The target is a nucleotidyltransferase family protein from Asaia.

Target sequence: MTGQECVLLVLGAGLSRRFGQDDKLEAVIGQRKLAHHLLGTVGNFNWQQKRVVHRASGNWHEAYDEAGFQSLINNAPERGLGASLALGITGLPPETRVLVCLADMPFISTDLVGTLRAASDAAPDQIFASHSPDYRGPPAVFPVSDLRTLDPDSENGARPLLRRARLIAATPDEIRDIDFREDAQEADHRMRQAEMASLARATGPAKTTREPSSQEKRHRQ

Starting binder sequence: SYEYLQRRLERAEAELARLRRKREAARARGGPDPDVEFDLEIALQVFAARRRELDPSVTLEDVRRAKAELGFADLSDGFEEVFER

Predicted starting complex, target first:
């Protein structure tokens, strides 16, 4: 029997190829680095262990260290998401459940994480993935035994597992990732807009604006 | 902004074109490749969502027509959810 909680695995070793020369996870969006928004959300839960996979460069992961994450350095980030997953589960027992999050998704809600955890608690041998009309993937819960069936060098990533995952509904907003600089600008605007709406409620706001959300995202491999 | 949404649609279209080539290659090797077929299902859902973001008057039938014009008439309409509430 594993502990009562999932292991949390945050993946942040991607190359940021579409963000220019900079590591997107170091970019400030709203009032904190991109990767730090997720940290606030996941900090609302107890975890059996917390792990973060990151590149050797940059310093965004230092806040994760301070929050009690085990740092795992992926020295070959060009190998892709599968290699990061394989590294992230090193030494975990096969019955362990791992909740995988991507550090470039700043809008993940506590409700979504809580729902995924509850679903996995009720059926610990099953795979659960977040789903919207245009997305299937992390945040997702996998048994370690399933993750170990993946070829870490395959370009297919987690696709074989995601094809048989049970789906947990998510809004497009909460599973938005940041891939291009324009994504970061839009996210920054939305965060400032949300702050202004919160302040306006203290003075009697009239709010009728629908917040559109769309993420151009295949499930992460 | 409109320009941002337009670029997101262009990226979705480029992904469909890339996956069309992968699908053709897989079928030439005795296909289909189930990972390519899964990726196409998701890419069509993304395409439909980006069309609707850019122009909210776009209908399910508009996307079905576009799907057929892109060469994917034989695939299921997995994007119907984009138009549901």
């Amino acid at each position: 029997m594993t502990g009562q909680e999932c292991v949390l695995l945050v993946l942040g070793a991607g190359l940021s190829r579409r963000f220019g020369q900079d590591d997107k996870l170091e970019a400030v969006i709203g009032q904190r680095k991109l990767a730090h928004h997720l940290l606030g959300t996941v900090g609302n839960f107890n975890w059996q262990q917390k792990r973060v996979v990151h590149r050797a460069s940059g310093n965004w992961h230092e806040a994760y260290d301070e929050a009690g994450f085990q740092s795992l350095i992926n020295n070959a980030p060009e190998r892709g998401l599968g290699a990061s997953l394989a590294l992230g589960i090193t030494g975990l027992p096969p019955e362990t459940r791992v909740l995988v999050c991507l550090a470039d998704m700043p809008f993940i809600s506590t409700d979504l994480v809580g729902t995924l955890r509850a679903a996995s608690d009720a059926a610990p041998d099953q795979i659960f993935a977040s789903h919207s009309p245009d997305y299937r993937g992390p945040p997702a819960v996998f048994p370690v035994s399933d993750l170990r069936t993946l070829d870490p060098d395959s370009e297919n990533g987690a696709r074989p597992l995601l094809r048989r995952a049970r789906l947990i509904a998510a809004t497009p907003d909460e599973i938005r990732d940041i891939d291009f600089r324009e994504d970061a600008q839009e996210a920054d605007h939305r965060m400032r807009q949300a702050e202004m709406a919160s302040l306006a409620r203290a003075t009697g706001p009239a709010k009728t604006t629908r917040e559109p959300s769309s993420q151009e995202k295949r499930h992460r491999q | 902004s409109y320009e941002y949404l337009q670029r997101r649609l262009e990226r979705a279209e480029a992904e469909l074109a890339r996956l069309r080539r992968k699908r053709e290659a897989a079928r030439a090797r005795g296909g289909p490749d189930p990972d390519v077929e899964f990726d196409l299902e998701i890419a069509l859902q993304v395409f439909a969502a980006r069309r609707r973001e850019l122009d909210p008057s776009v209908t399910l039938e508009d996307v079905r027509r576009a799907k057929a014009e892109l060469g994917f008439a034989d695939l299921s309409d997995g994007f119907e959810e984009v138009f549901e509430r």

All structures and binding outcomes here are computed predictions, not experimental measurements.

How does the starting binder respond to R7→F/R18→I/E41→K? Its R7 forms a salt bridge with target E182, its R18 has no steady contact, and its E41 grazes target R136.

Result: The design ranks lower, and the start remains the current lead. No reliable pose emerges, though losing the E182 bridge may contribute.

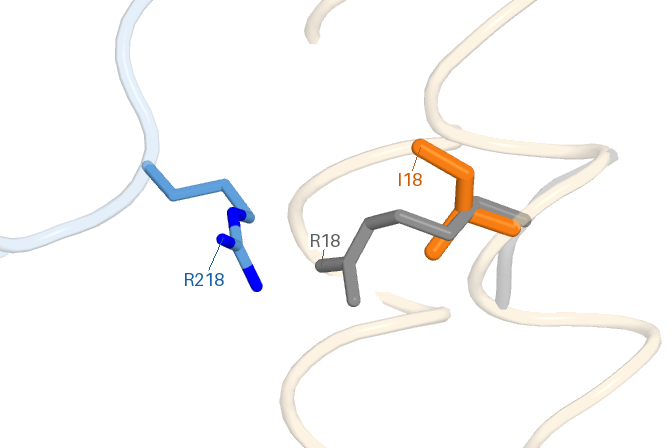
Binder R18→I is overlaid on the earlier pose near target R218, with the old side chain gray, the new one orange and target residues blue. Only one of the repeated predictions is pictured each time, with dashes for its possible hydrogen bonds; the text goes by what most predictions agree on, which may be fewer bonds.

What does Q45→N do in helix 2, where the glutamine only brushes target P133, D134 and R136?

Result: The ranking is essentially unchanged, and the substitution is not kept. The shorter amide cannot be placed with confidence.

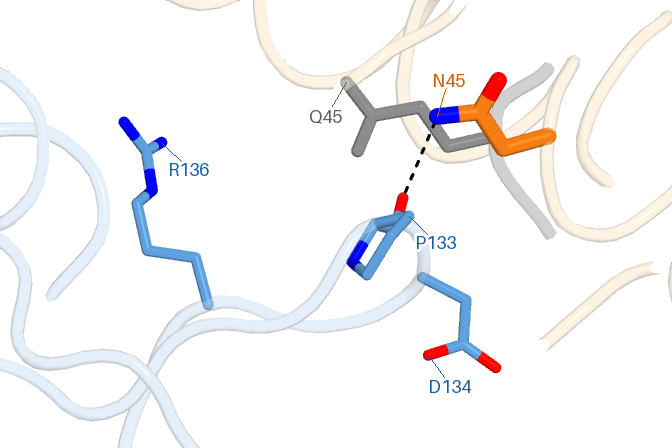
Binder Q45→N is shown with target P133, D134 and R136.

What about F79→M, at a helix 4 position with no steady target contact?

Result: The calculation disfavors it. The pose is uncertain, and contacts offer no explanation.

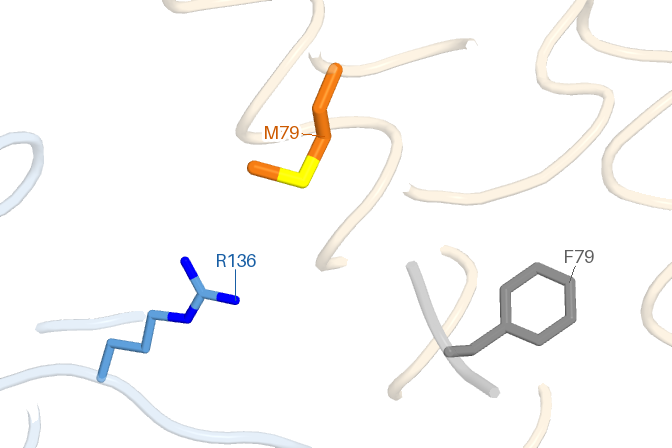
Binder F79→M is overlaid on the earlier pose near target R136.

How does L19→F/D39→Q/A49→K fare? L19 has no lasting contact, D39 forms a salt bridge with target R159, and A49 rests against target D134.

Result: This design ranks lower, with no dependable pose. Glutamine lacks the charge that pairs with R159, which is one possible cause.

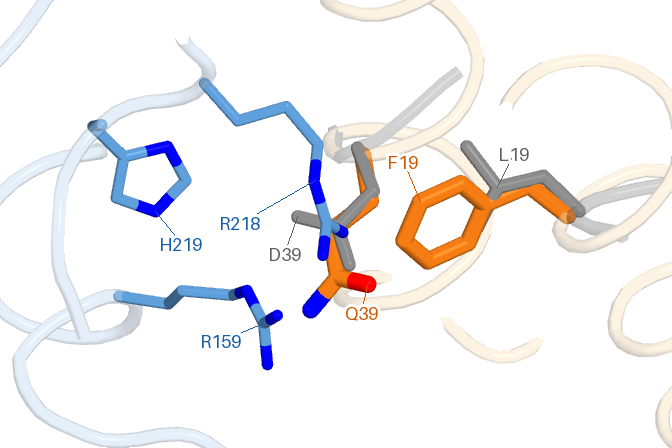
Binder D39→Q and L19→F are overlaid on the earlier pose with target R159, R218 and H219.

What follows from R11→I/R18→A/E81→P? R11 lies against target F180 and E216 and pairs with E182, binder R18 has no steady partner, and E81 touches target P133.

Result: The set is predicted to destabilize the complex, and its placement is unclear. Isoleucine cannot form a salt bridge, and proline may disturb helix 4.

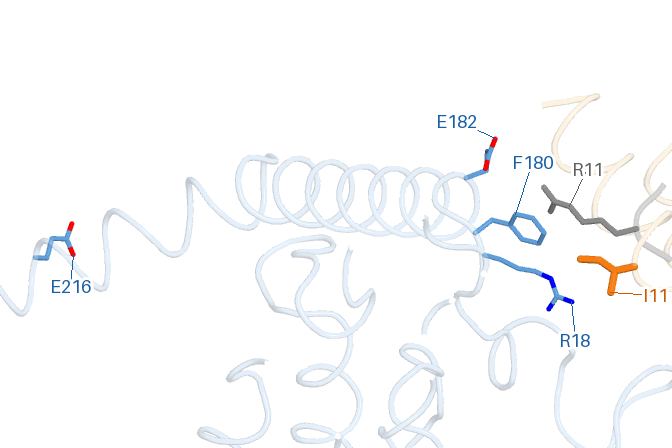
Binder R11→I is shown with target R18, F180, E182 and E216.

What happens with F38→Q/E41→D/R50→H? F38 packs against target R163 and H219, and E41 skims target R136. R50 pairs with target D134, touches Q215 and E216, and hydrogen-bonds to the Q215 backbone.

Result: The calculation disfavors the design and finds no convincing pose. Losing either the aromatic surface or the long, charged arginine could matter.

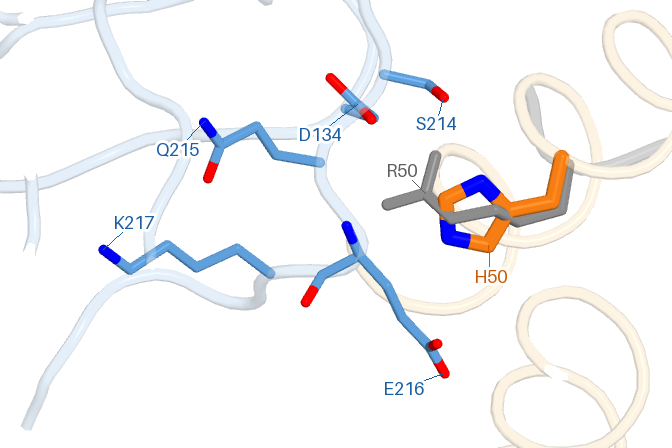
Binder R50→H is overlaid on the earlier pose with target D134, S214, Q215, E216 and K217.

How does V46→A/A49→M/F79→M compare? V46 touches target D134 and E216, A49 touches D134, and F79 has no steady contact.

Result: The design ranks far higher and becomes the current lead. The binder shifts: A46 stays against target D134, M49 spans P133, D134 and P172, and M79 reaches P133. Binder P34, D35 and I42 gain contacts with target R163, R159 and D134, respectively. A smaller residue at 46 may let the flexible methionines settle against the prolines. No substitution can take sole credit, and F79→M alone ranks lower in the starting binder.

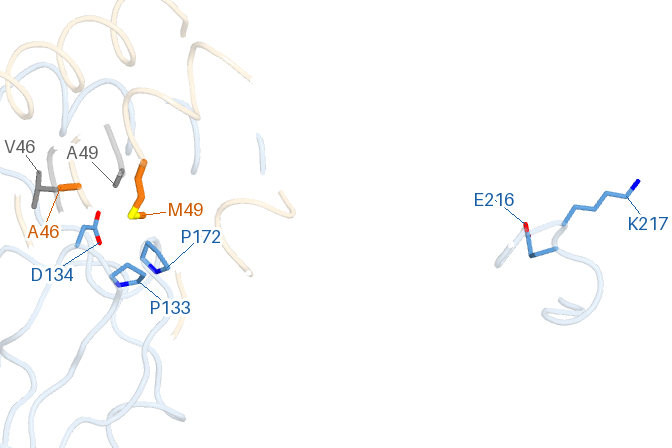
Binder A49→M and V46→A are shown with target P133, D134, P172, E216 and K217.

What does R11→I/Q45→Y do to this lead? R11 now touches target F180 and pairs with D183, while Q45 hydrogen-bonds to the backbone of target P133.

Result: The pair is strongly disfavored, and no reliable pose is found. Removing the charge or crowding the P133 loop with a ring could be responsible.

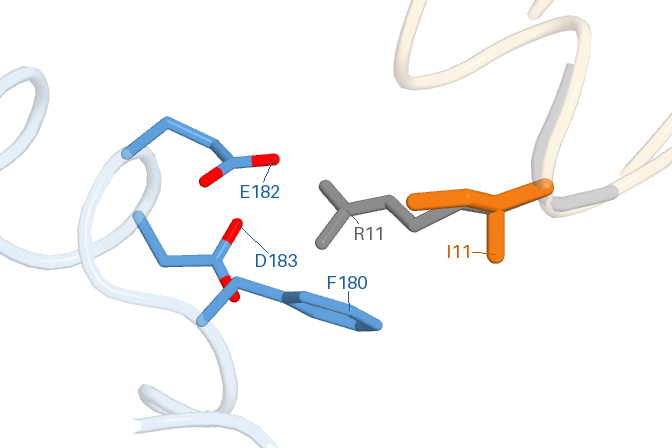
Binder R11→I is overlaid on the earlier pose with target F180, E182 and D183.

And R11→W/F38→L/D39→Q? R11 meets target F180 and D183, F38 lies against target R136 and R163, and D39 pairs with target R159.

Result: This design ranks far lower, with an uncertain pose. It removes charges from separate salt bridges along with the F38 ring, so the cause cannot be singled out.

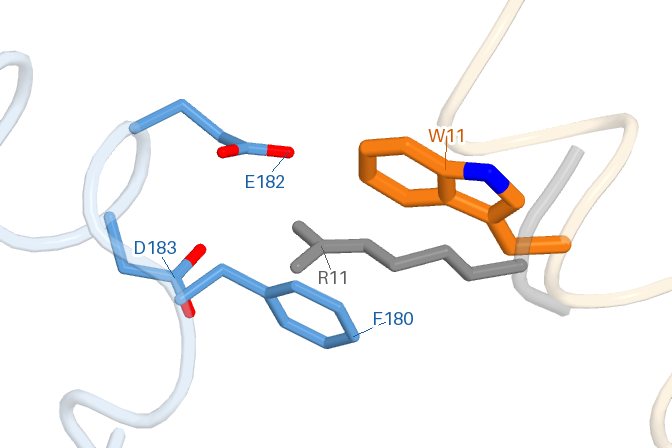
Binder R11→W is overlaid on the earlier pose with target F180, E182 and D183.

What is the effect of D39→S alone, where the aspartate packs and pairs with target R159?

Result: It is predicted to destabilize the complex greatly. Serine hydrogen-bonds to R159, but a neutral hydroxyl seems a poor replacement for a carboxylate. Binder R11 also trades target D183 for D177, touches D179 and approaches the like charge of target R18.

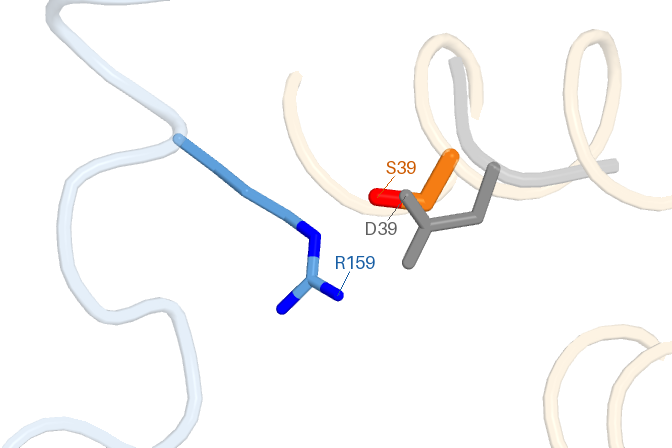
Binder D39→S is shown with target R159.

How does Q45→N fare in the current lead, where Q45 hydrogen-bonds to the backbone of target P133?

Result: The calculation favors it, and it is carried forward. N45 keeps the hydrogen bond and packs against P133, as does binder V82. Some contacts lapse: binder R7's packing with target E182, R11's bridge to D183, and A46's touch on D134. The shorter amide may fit the shifted pose more snugly, which would explain why it makes no difference in the starting binder.

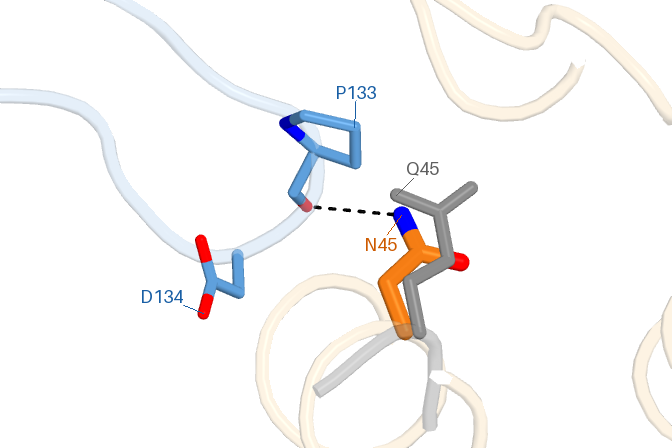
Binder Q45→N is shown with target P133 and D134.

What does R11→L do, given that the arginine now rests on target F180 and pairs with E182?

Result: The design ranks far lower. Leucine still touches F180 but cannot form the salt bridge, and binder D35 and F38 lose their packing with target R159. Nonpolar contact alone appears insufficient beside this acidic patch.

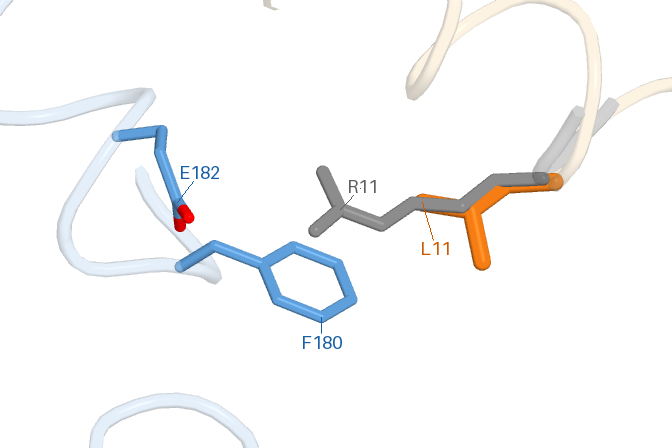
Binder R11→L is shown with target F180 and E182.

What comes of R8→P/R50→K/M79→P? R8 sits near the like charge of target R176, R50 pairs with target D134, and M79 touches target P133.

Result: The calculation strongly disfavors the set and cannot place it reliably. Prolines in helices 1 and 4 may disrupt the fold, so this says little about lysine at 50.

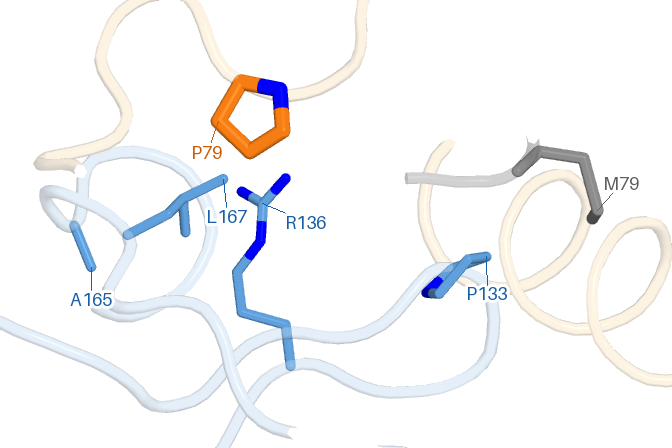
Binder M79→P is overlaid on the earlier pose with target P133, R136, A165 and L167.

What about S76→P/E84→A? Neither S76, in a loop, nor E84, in helix 4, steadily touches the target.

Result: The pair is predicted to stabilize the complex and becomes the current lead. P76 packs against target P133, while A84 has no steady contact. Binder R11 regains target D183, A46 regains D134 and D35 reaches P160, although N45 loses its packing with P133. Proline may stiffen the loop and add nonpolar contact, but its effect is not separated from alanine's.

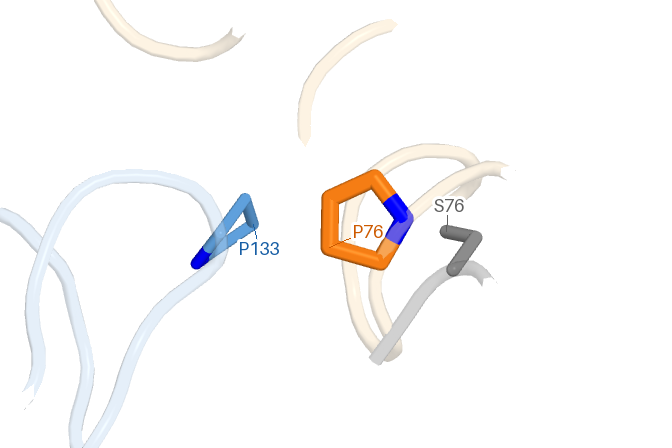
Binder S76→P is shown with target P133.

How does R7→Q/F38→Y/A46→D compare? R7 pairs with target E182, F38 lies against target R136, R159, L162 and R163, and A46 touches target D134.

Result: The design ranks lower. Y38 keeps the same neighbors, Q7 touches E182 without a salt bridge, and D46 puts a negative charge beside D134. Binder I42 and N45 gain packing with target R136 and P133, respectively, while V82 leaves P133. The lost bridge and the charge repulsion are plausible causes.

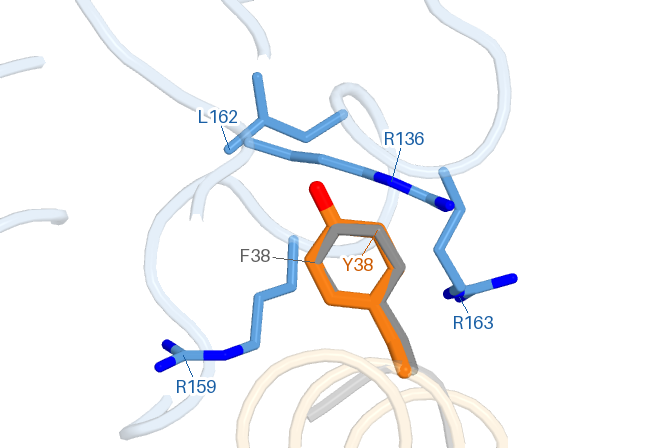
Binder F38→Y is shown with target R136, R159, L162 and R163.

What happens when D39→L replaces the aspartate paired with target R159?

Result: A large destabilization is predicted. Leucine packs against R159 without balancing its charge. Binder R7 gains target F180, but Y4 loses its hydrogen bond to D183, R11 its bridge to E182, and D35 its packing with R159. Together with the serine result, this suggests that position 39 needs its negative charge.

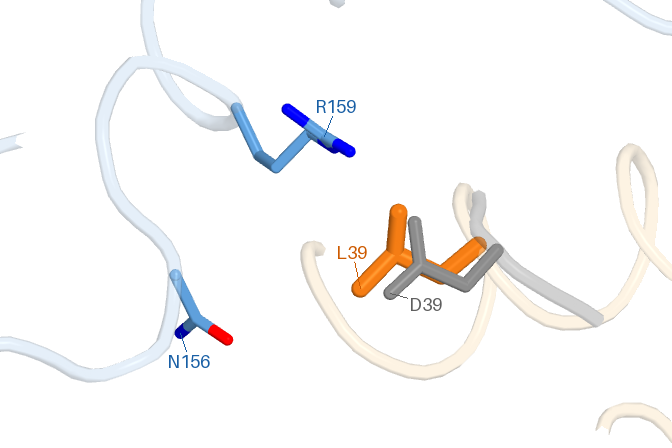
Binder D39→L is shown with target N156 and R159.

How does R11→V/A46→Y/M49→L fare? R11 touches target F180 and pairs with E182 and D183, A46 meets target D134, and M49 spans target P133, D134 and P172.

Result: It ranks far lower, and the pose shifts. V11 touches target R18 instead, Y46 stays against D134, and L49 keeps D134 but loses the prolines. Binder Y4, R7 and R8 move onto target F180, while Y4 leaves E186 and D35 leaves N156. Lost charge, added bulk and shorter reach could all contribute.

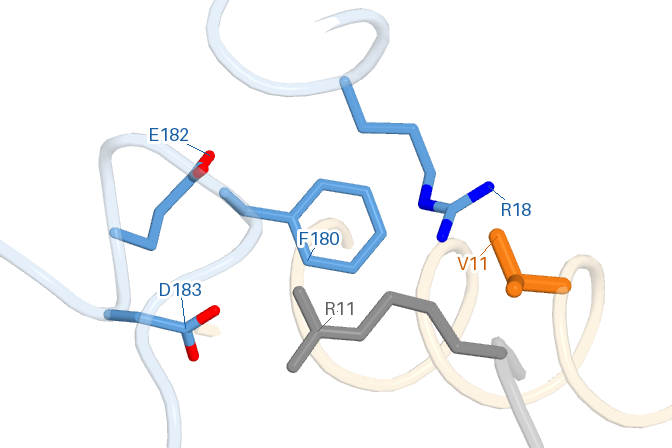
Binder R11→V is shown with target R18, F180, E182 and D183.

The best design overall carries Q45→N/V46→A/A49→M/S76→P/F79→M/E84→A. It ranks far higher than the start, and its interface is predicted with confidence.

Final binder sequence: SYEYLQRRLERAEAELARLRRKREAARARGGPDPDVEFDLEIALNAFAMRRRELDPSVTLEDVRRAKAELGFADLPDGMEEVFAR

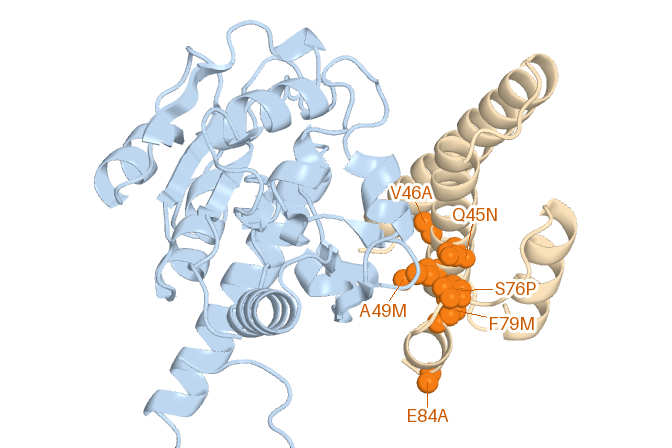
The final complex shows the target in pale blue and the binder in pale orange, with side chains that differ from the start as orange spheres.

For this target, the predictions favor complementary charges, most clearly an aspartate at binder position 39 facing target R159 and an arginine at 11 facing target E182 and D183. Supporting salt bridges, not tested individually, join binder R7, K22, D35 and R50 to target E182, E155, R163 and D134, respectively. Binder Y4 hydrogen-bonds to target R176 and D183, and the F38 ring lies against target R136, R159, L162 and R163.

Around target P133 and D134, the calculations favor close packing: a small residue at binder position 46, methionines at 49 and 79, a loop proline at 76, and an asparagine at 45 that bonds to the target backbone. These preferences come mostly from combined substitutions or depend on the surrounding design.

The predictions argue most firmly against neutral replacements at 11 and 39. On the weaker evidence of combined substitutions, they also discourage acidic or bulky residues at 46 and prolines within the binder's helices.